# Swaps in a nanobody against a GIY-YIG nuclease family protein

The target is a GIY-YIG nuclease family protein from Roseivirga pacifica.

Target sequence: MFFVYVLVSKVDLSTYVGFTSDLEARLKRHNAGETKSLRSKIPLVIAYYEAYRTQEMAIAREQELKKNRSAKERLFNRIFPNGPFV

Starting nanobody, numbered sequentially along the chain like the target: QVQLVESGGGLVQAGGSLTLSCVASGRTLSTFGIGWFRQAPGKEREFVAAISVNGASINYADSVKGRFTISRDDAKNTVYLQMNSLKPEETAVYYCAADLSYIDPDDPDEYDYWGQGTQVTVSS

Predicted complex (target, then binder):
């Protein structure tokens, strides 16, 4: 299974969309500072994820959420109706 | 969808102060980080200040640090930019913008929604 996930920062409630085959391992690497743009946002938690049968499906969904304002907003309205939270 | 409306621009003497407001409608500001950008005639839009969703992270352009203050009042659905000690080179149209993520708050390409802008003119 391949996962598209949404992180929320405990510091400032910023959000980040990514994909991985291993949610727990990927979250640990983010919180270890391996993603430069997220270093000031640590600690991070997984607030949401979706599972796909193929990597190609997960990449396509990640790109949709990153590049399509309406798709991201529809998801965020459902999972964060009053804004991000931890 | 969110609509952003800036106000509070105008003519001010060098060394003077203005407070800009960015009022949101359609959605609450509690879902967005907010940035202020400015654009002088013939120049690229440049970053001024940004504030995270909960106000815990604030970013300023180096040229305005110590003179400008960004704040948010989610109960009024409004973000403010207090501008002190204004300089003639700060004459520009000032825009507020909204970003769901707040990862790279100084990058205008990260912002999904933009206001129409308010003119600030600083006379010498």
């Amino acid at each position: 299974m391949f996962f598209v996930y949404v992180l929320v920062s405990k510091v400032d409630l910023s959000t980040y969309v990514g994909f991985t085959s291993d949610l727990e391992a990927r979250l640990k690497r983010h919180n270890a500072g391996e993603t430069k743009s997220l270093r000031s946002k640590i600690p991070l938690v997984i607030a949401y994820y979706e599972a796909y049968r193929t990597q190609e499906m997960a990449i396509a969904r990640e790109q949709e959420l990153k590049k399509n304002r309406s798709a991201k907003e529809r998801l965020f309205n459902r999972i964060f109706p009053n804004g991000p939270f931890v | 969808q969110v609509q952003l409306v800036e106000s509070g621009g105008g003519l001010v003497q060098a060394g003077g102060s203005l407070t800009l407001s960015c009022v949101a409608s359609g959605r609450t500001l509690s879902t967005f980080g907010i940035g202020w950008f400015r654009q002088a005639p013939g120049k690229e839009r440049e970053f001024v200040a940004a504030i995270s969703v909960n106000g815990a992270s604030i970013n300023y352009a180096d040229s305005v640090k110590g003179r400008f203050t960004i704040s948010r009042d989610d109960a009024k659905n409004t973000v403010y930019l207090q501008m002190n000690s204004l300089k003639p080179e700060e004459t520009a149209v000032y825009y507020c913008a909204a970003d769901l993520s707040y990862i790279d708050p100084d990058d205008p390409d990260e912002y999904d929604y933009w206001g129409q802008g308010t003119q600030v003119t600083v006379s010498s």

All structures and outcomes are computed, not measured, with each effect judged by comparing predicted interfaces.

## Step 1: Tyr102Trp

Binder Tyr102, in CDR3, hydrogen-bonds through its backbone to target Lys41. If it is swapped for tryptophan, binding is predicted to be better, and the swap is carried forward.

The Trp102 backbone bonds to both Ser14 and Lys41 of the target. Binder Ser101 gains hydrogen bonds to target Thr15 and binder Ile103 meets Lys41, although binder Asp112 loses its salt bridge to target Arg69. The larger ring may help by settling the surrounding loop.

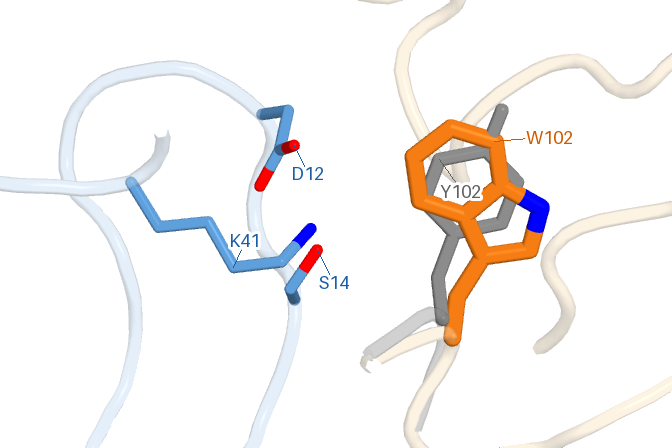
Tyr102Trp, with the old side chain in gray, the new one in orange, and target Asp12, Ser14 and Lys41 in blue. Here and below, any dashes link polar atoms that lie close in one sampled model; only those that persist from model to model count as bonds in the text.

## Step 2: Thr31Ser, Leu100Tyr and Trp102Gly

Thr31 in CDR1 rests on target Gly83. In CDR3, Leu100 lies against target Lys72, Glu73 and Phe76, and Trp102 bonds to target Ser14 and Lys41. The triple variant is predicted to bind about equally, and it is not kept.

Binder Ser31 only grazes the target, Tyr100 adds a backbone bond to target Thr15, and Gly102 holds Lys41 alone. Binder Ser101 loses hydrogen bonds to Thr15 and Lys72. Gains and losses may cancel.

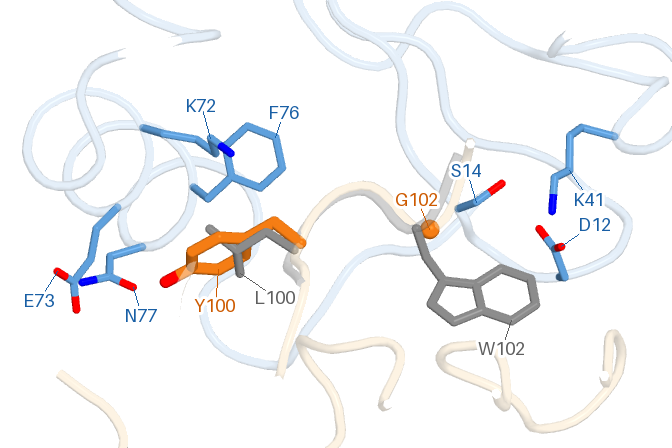
Leu100Tyr and Trp102Gly, with target residues including Ser14, Lys41, Glu73 and Phe76.

## Step 3: Leu100Val

Binder Leu100 covers Lys72, Glu73 and Phe76 on a target helix. One would expect the valine variant to bind far more weakly than the best design so far, so leucine stays.

Valine no longer reaches Glu73, and binder Ser101 loses a bond to the backbone of target Thr15. The shorter, beta-branched side chain probably fits the helix less well.

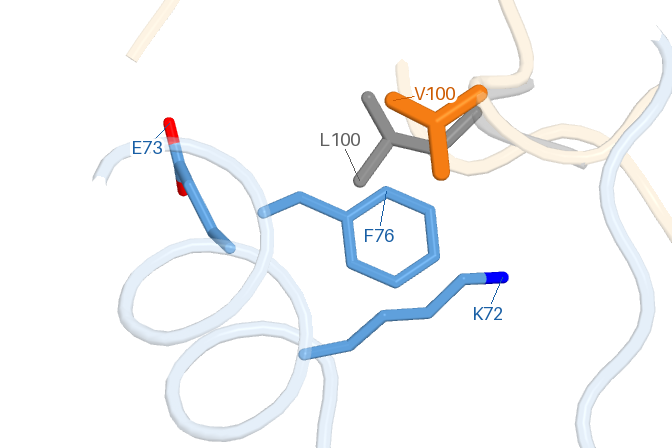
Leu100Val beside target Lys72, Glu73 and Phe76.

## Step 4: Ile103Pro

Ile103 in CDR3 nestles among target Thr15, Tyr16, Leu38 and Lys41. With proline here, the modelled interaction suffers greatly, and the swap is dropped.

Proline makes only glancing contact, and binder Ser101 and Trp102 both lose hydrogen bonds. New salt bridges from binder Asp99 and Asp112 to target Lys72 do not compensate. Proline offers less hydrophobic bulk and constrains the backbone, and either could explain the loss.

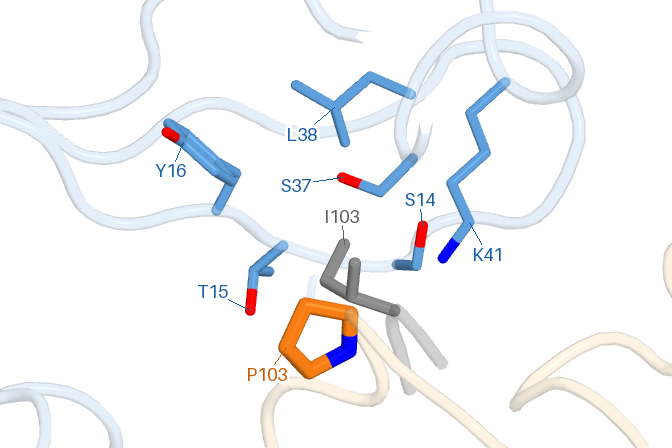
Ile103Pro among target Ser14, Thr15, Tyr16, Ser37, Leu38 and Lys41.

## Step 5: Asn54Gly

Asn54 in CDR2 hydrogen-bonds to the backbone of target Val11 and leans on target Asp12 and Leu13. If it becomes glycine, binding is expected to be much poorer, so asparagine is retained.

The variant has no reliable predicted placement on the target. Removing the amide side chain plausibly costs CDR2 an anchor on this target loop.

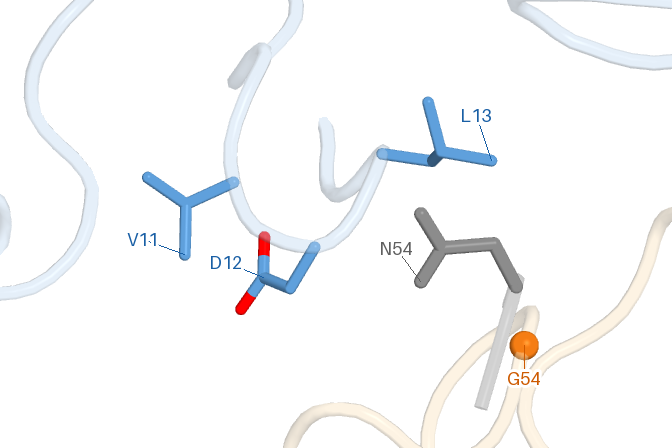
Asn54Gly beside target Val11, Asp12 and Leu13.

## Step 6: Ser52Arg

Ser52, also in CDR2, sits against target Asp12. The Ser52Arg variant is predicted to bind far worse and is set aside.

Its position is too uncertain to assign contacts. Although arginine could in principle pair with aspartate, there may be too little room for so long a side chain.

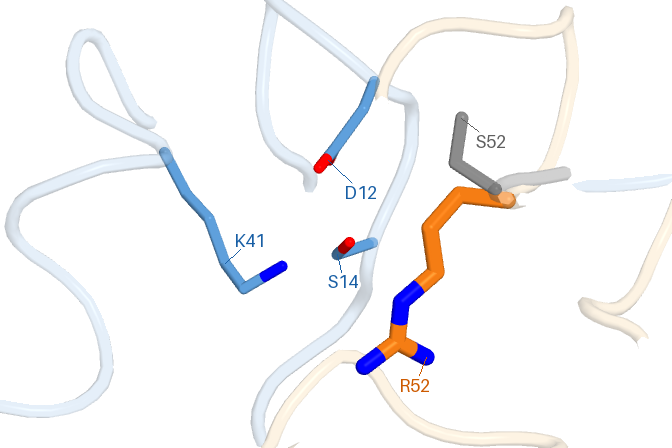
Ser52Arg laid onto the earlier design's pose, with target Asp12, Ser14 and Lys41.

## Step 7: Ser30Asn, Ser57Ala and Leu100Lys

Ser30 in CDR1 brushes target Asn82 to Pro84, Ser57 in CDR2 hydrogen-bonds to target Asp12, and binder Leu100 covers the target helix. One would expect this variant to bind much more weakly than the best design so far, and it is discarded.

No dependable binding mode emerges. Alanine lacks the hydroxyl for Asp12, and lysine would bring positive charge near target Lys72, but no single swap can be blamed.

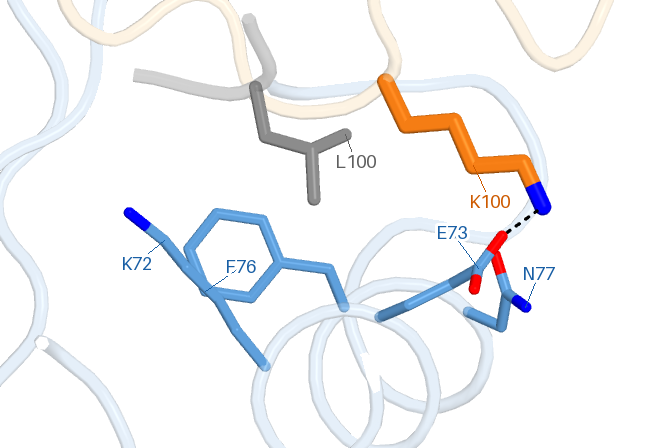
Leu100Lys beside target Lys72, Glu73, Phe76 and Asn77.

## Step 8: Val53Trp and Tyr113Phe

Val53 in CDR2 touches target Leu13, while Tyr113 in CDR3 rests on target Arg69 and hydrogen-bonds to target Glu73. The predicted interaction suffers badly with the two swaps, and neither is kept.

The variant cannot be placed with confidence. Crowding by tryptophan, loss of the tyrosine hydroxyl, or both could be responsible.

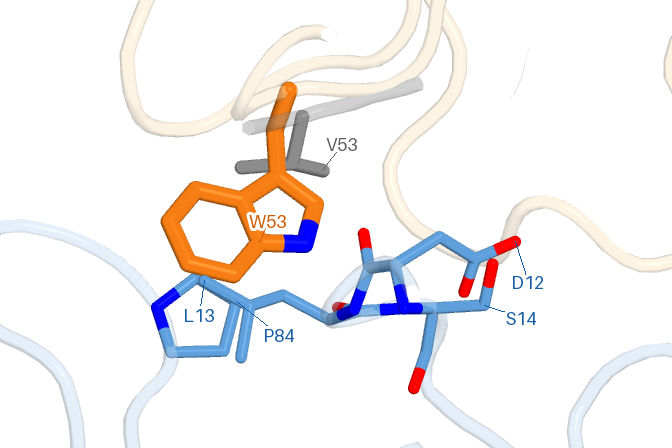
Val53Trp laid onto the earlier design's pose, with target Asp12, Leu13, Ser14 and Pro84.

## Step 9: Leu100Gly

Binder Leu100 still lies across target Lys72, Glu73 and Phe76. If glycine replaces it, binding is predicted to be far poorer, and the swap is rejected.

The new contacts are uncertain. Together with the valine result, this suggests that the helix needs a sizeable side chain against it.

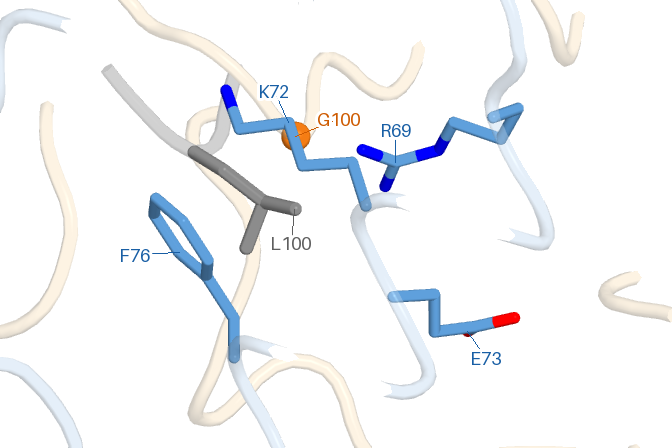
Leu100Gly beside target Arg69, Lys72, Glu73 and Phe76.

## Step 10: Asn54His, Ser57Gln and Leu100Trp

Binder Asn54 and Ser57 bond to target Val11 and Asp12, respectively, and binder Leu100 meets the helix. The variant is computed to bind much worse and is not carried forward.

It has no trustworthy pose. All three replacements are larger, so crowding is plausible, though their effects cannot be separated.

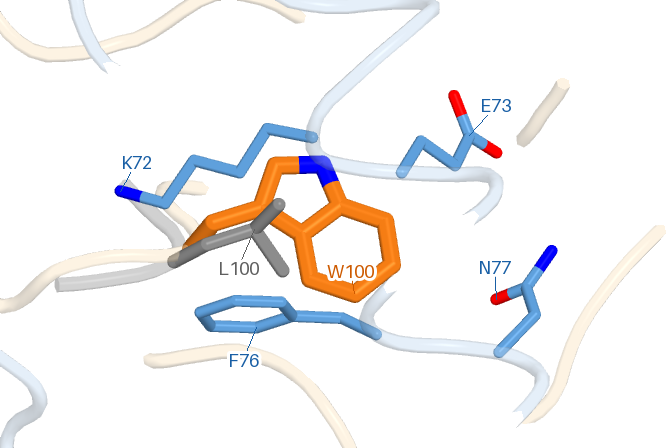
Leu100Trp beside target Lys72, Glu73, Phe76 and Asn77.

## Step 11: Ser30Arg, Thr31Ser and Leu100Tyr

Binder Ser30 skims the loop around target Gly83, binder Thr31 rests on that glycine, and binder Leu100 covers the helix. One would expect this variant to bind more tightly, and it becomes the best design so far.

Binder Arg30 and Ser31 touch the target only lightly. Tyr100 lies on target Glu73 and Phe76 and adds a backbone bond to target Thr15, while binder Ile103 gains contact with target Ser37. An aromatic ring against Phe76 is a plausible source of the gain, but the step does not isolate it.

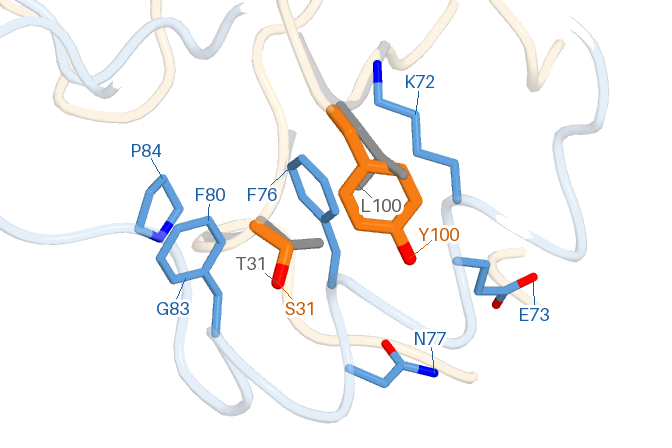
Leu100Tyr and Thr31Ser, with target residues including Glu73, Phe76, Phe80 and Gly83.

## Step 12: Trp102Gly

The backbone of binder Trp102 bonds to target Ser14 and Lys41. With glycine as the only change, the modelled interaction suffers, so tryptophan stays.

The Ser14 bond disappears, as do bonds from binder Ser101 to target Thr15 and Lys72 and from binder Asn54 to target Val11. Glycine probably loosens the loop, a cost that the other swaps may have offset in step 2.

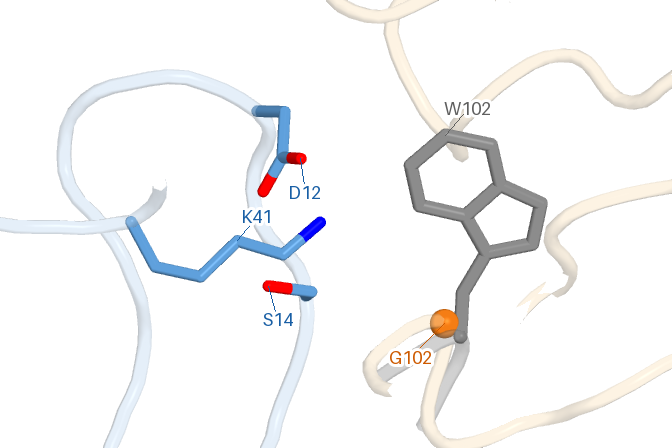
Trp102Gly beside target Asp12, Ser14 and Lys41.

## Step 13: Ser31Arg and Val53Ile

Binder Ser31 grazes target Phe80, Gly83 and Pro84, and binder Val53 contacts target Leu13 and Pro84. If both swaps are made, binding is expected to be poorer, and neither is adopted.

Arg31 hydrogen-bonds to target Asn77 and the backbone of target Pro81, and Ile53 keeps valine's partners. Binder Ala56 loses touch with target Asp12, but the contacts do not clearly explain the decline.

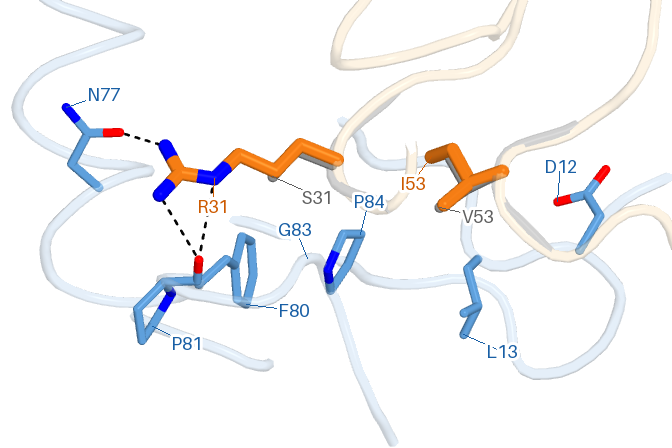
Ser31Arg and Val53Ile, with target residues including Leu13, Asn77, Pro81 and Pro84.

## Step 14: Ser57Thr and Asp104Asn

Binder Ser57 touches and hydrogen-bonds to target Asp12, while Asp104 in CDR3 just reaches target Ser37. The variant is predicted to bind better, and both swaps join the best design so far.

Each new residue keeps its predecessor's contacts, and binder Arg27 now rests on target Asn77. Threonine may hold the hydroxyl more rigidly, or removing a negative charge may help; the contacts leave the cause open.

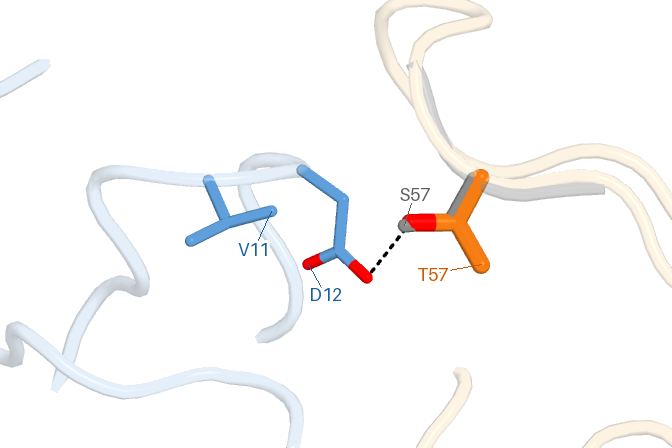
Ser57Thr beside target Val11 and Asp12.

## Step 15: Trp102Gly

In the updated binder, Trp102 still bonds to target Ser14 and Lys41. One would expect the glycine variant to bind more weakly than the best design so far, and it is dropped.

Both backbone bonds survive this time, yet binder Ser101 again loses bonds to target Thr15 and Lys72. This suggests that tryptophan acts partly by positioning its neighbor.

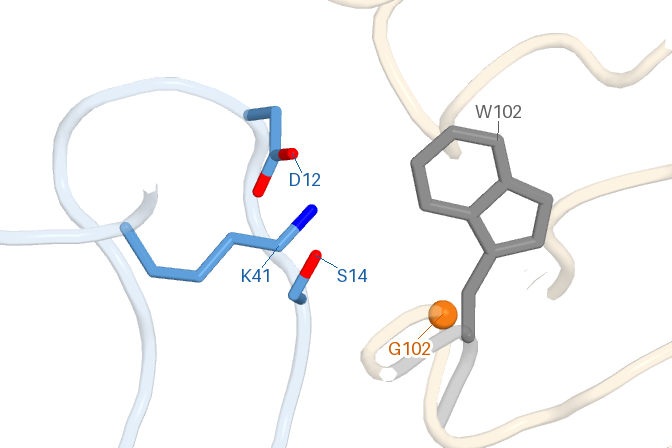
Trp102Gly with target Asp12, Ser14 and Lys41.

## Step 16: Arg27Lys and Trp102Gly

Arg27 in CDR1 lies against target Asn77, and binder Trp102 bonds to target Ser14 and Lys41. The computed interaction suffers with this pair, which is not kept.

Lys27 hydrogen-bonds to Asn77, but Gly102 loses Ser14 and binder Ser101 gives up the same bonds as before. Glycine is the likelier cause, since it has a similar effect alone.

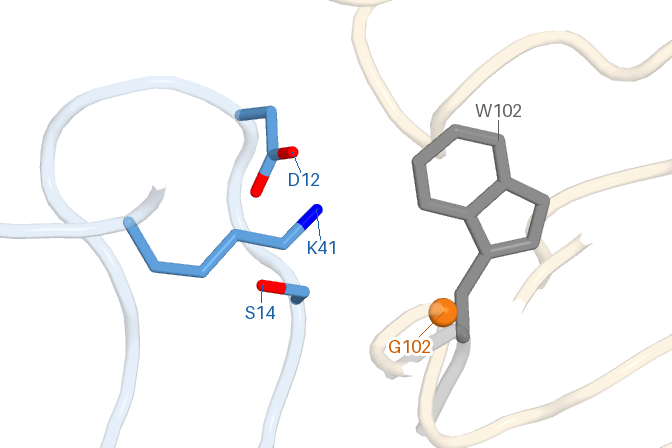
Trp102Gly near target Asp12, Ser14 and Lys41.

## Step 17: Arg27Lys, Leu29Ile and Trp102Gly

Binder Arg27 meets target Asn77 and binder Trp102 meets target Ser14 and Lys41, whereas Leu29 in CDR1 has no consistent target contact. If all three are swapped, binding is predicted to be poorer, and the design stays unchanged.

Lys27 bonds to Asn77, and Ile29 finds no lasting partner. The hydrogen-bond losses at binder positions 101 and 102 recur, again pointing to glycine.

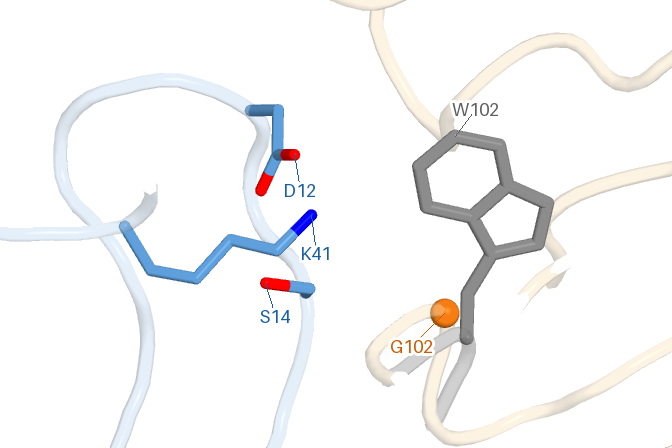
Trp102Gly alongside target Asp12, Ser14 and Lys41.

## Step 18: Leu29Ile and Gly33Ala

Neither Leu29 nor Gly33, both in CDR1, makes sustained contact with the target. The variant is predicted to bind far worse and is discarded.

The new residues make no steady contact either, yet binder Ser101 loses bonds to target Thr15 and Lys72, and binder Ile103 leaves Thr15. The effect appears indirect. Alanine's added methyl might displace CDR3, but that swap is not tested alone.

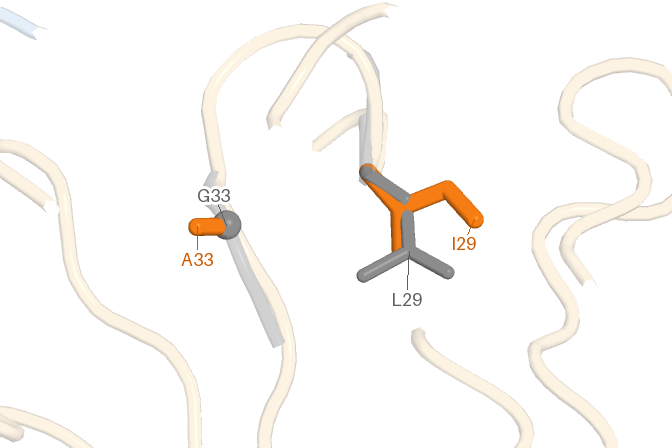
Leu29Ile and Gly33Ala, with no target residue close enough to be drawn.

## Step 19: Arg27Lys

Binder Arg27 rests on target Asn77. One would expect the lysine variant to bind about as tightly as the best design so far, and arginine remains.

Lysine trades the packing contact for a hydrogen bond to Asn77. Either long, positive side chain seems acceptable, which further implicates Trp102Gly in step 16.

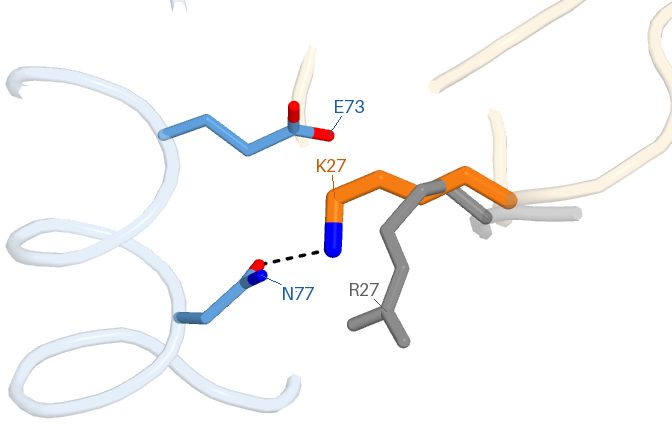
Arg27Lys beside target Glu73 and Asn77.

## The final design

The best design overall comes from step 14 and carries Ser30Arg, Thr31Ser, Ser57Thr, Leu100Tyr, Tyr102Trp and Asp104Asn. It is predicted to bind far better than the starting nanobody, with a confidently modelled interface.

Final sequence: QVQLVESGGGLVQAGGSLTLSCVASGRTLRSFGIGWFRQAPGKEREFVAAISVNGATINYADSVKGRFTISRDDAKNTVYLQMNSLKPEETAVYYCAADYSWINPDDPDEYDYWGQGTQVTVSS

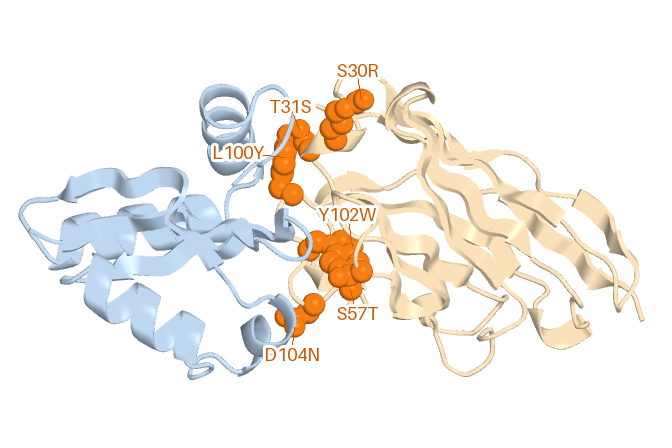
The final complex, with the target in pale blue, the binder in pale orange, and side chains that differ from the start as orange spheres.

## What the target wants from a binder

The predictions favor a CDR3 that hydrogen-bonds along the target strand at Ser14 and Thr15 while covering the nearby helices. Binder position 100 suits leucine or, as in the final design, tyrosine against target Glu73 and Phe76. Binder Ser101 supplies bonds to target Thr15 and Lys72, apparently supported by tryptophan at 102, and isoleucine at 103 provides hydrophobic bulk near target Leu38.

In CDR2, they favor compact polar residues around target Val11 to Leu13: serine at 52, asparagine at 54, and threonine or serine at 57. Binder Tyr113 keeps a hydrogen bond to target Glu73, though its contribution is not isolated, and position 27 accepts arginine or lysine.

The predictions disfavor glycine at binder positions 54, 100 and 102, valine at 100, proline at 103 and arginine at 52. They also disfavor Leu29Ile combined with Gly33Ala, so residues outside the contact surface need care too. Added polar contacts alone are a poor guide, since the salt bridge from binder Asp112 to target Lys72 appears repeatedly without any predicted gain in binding.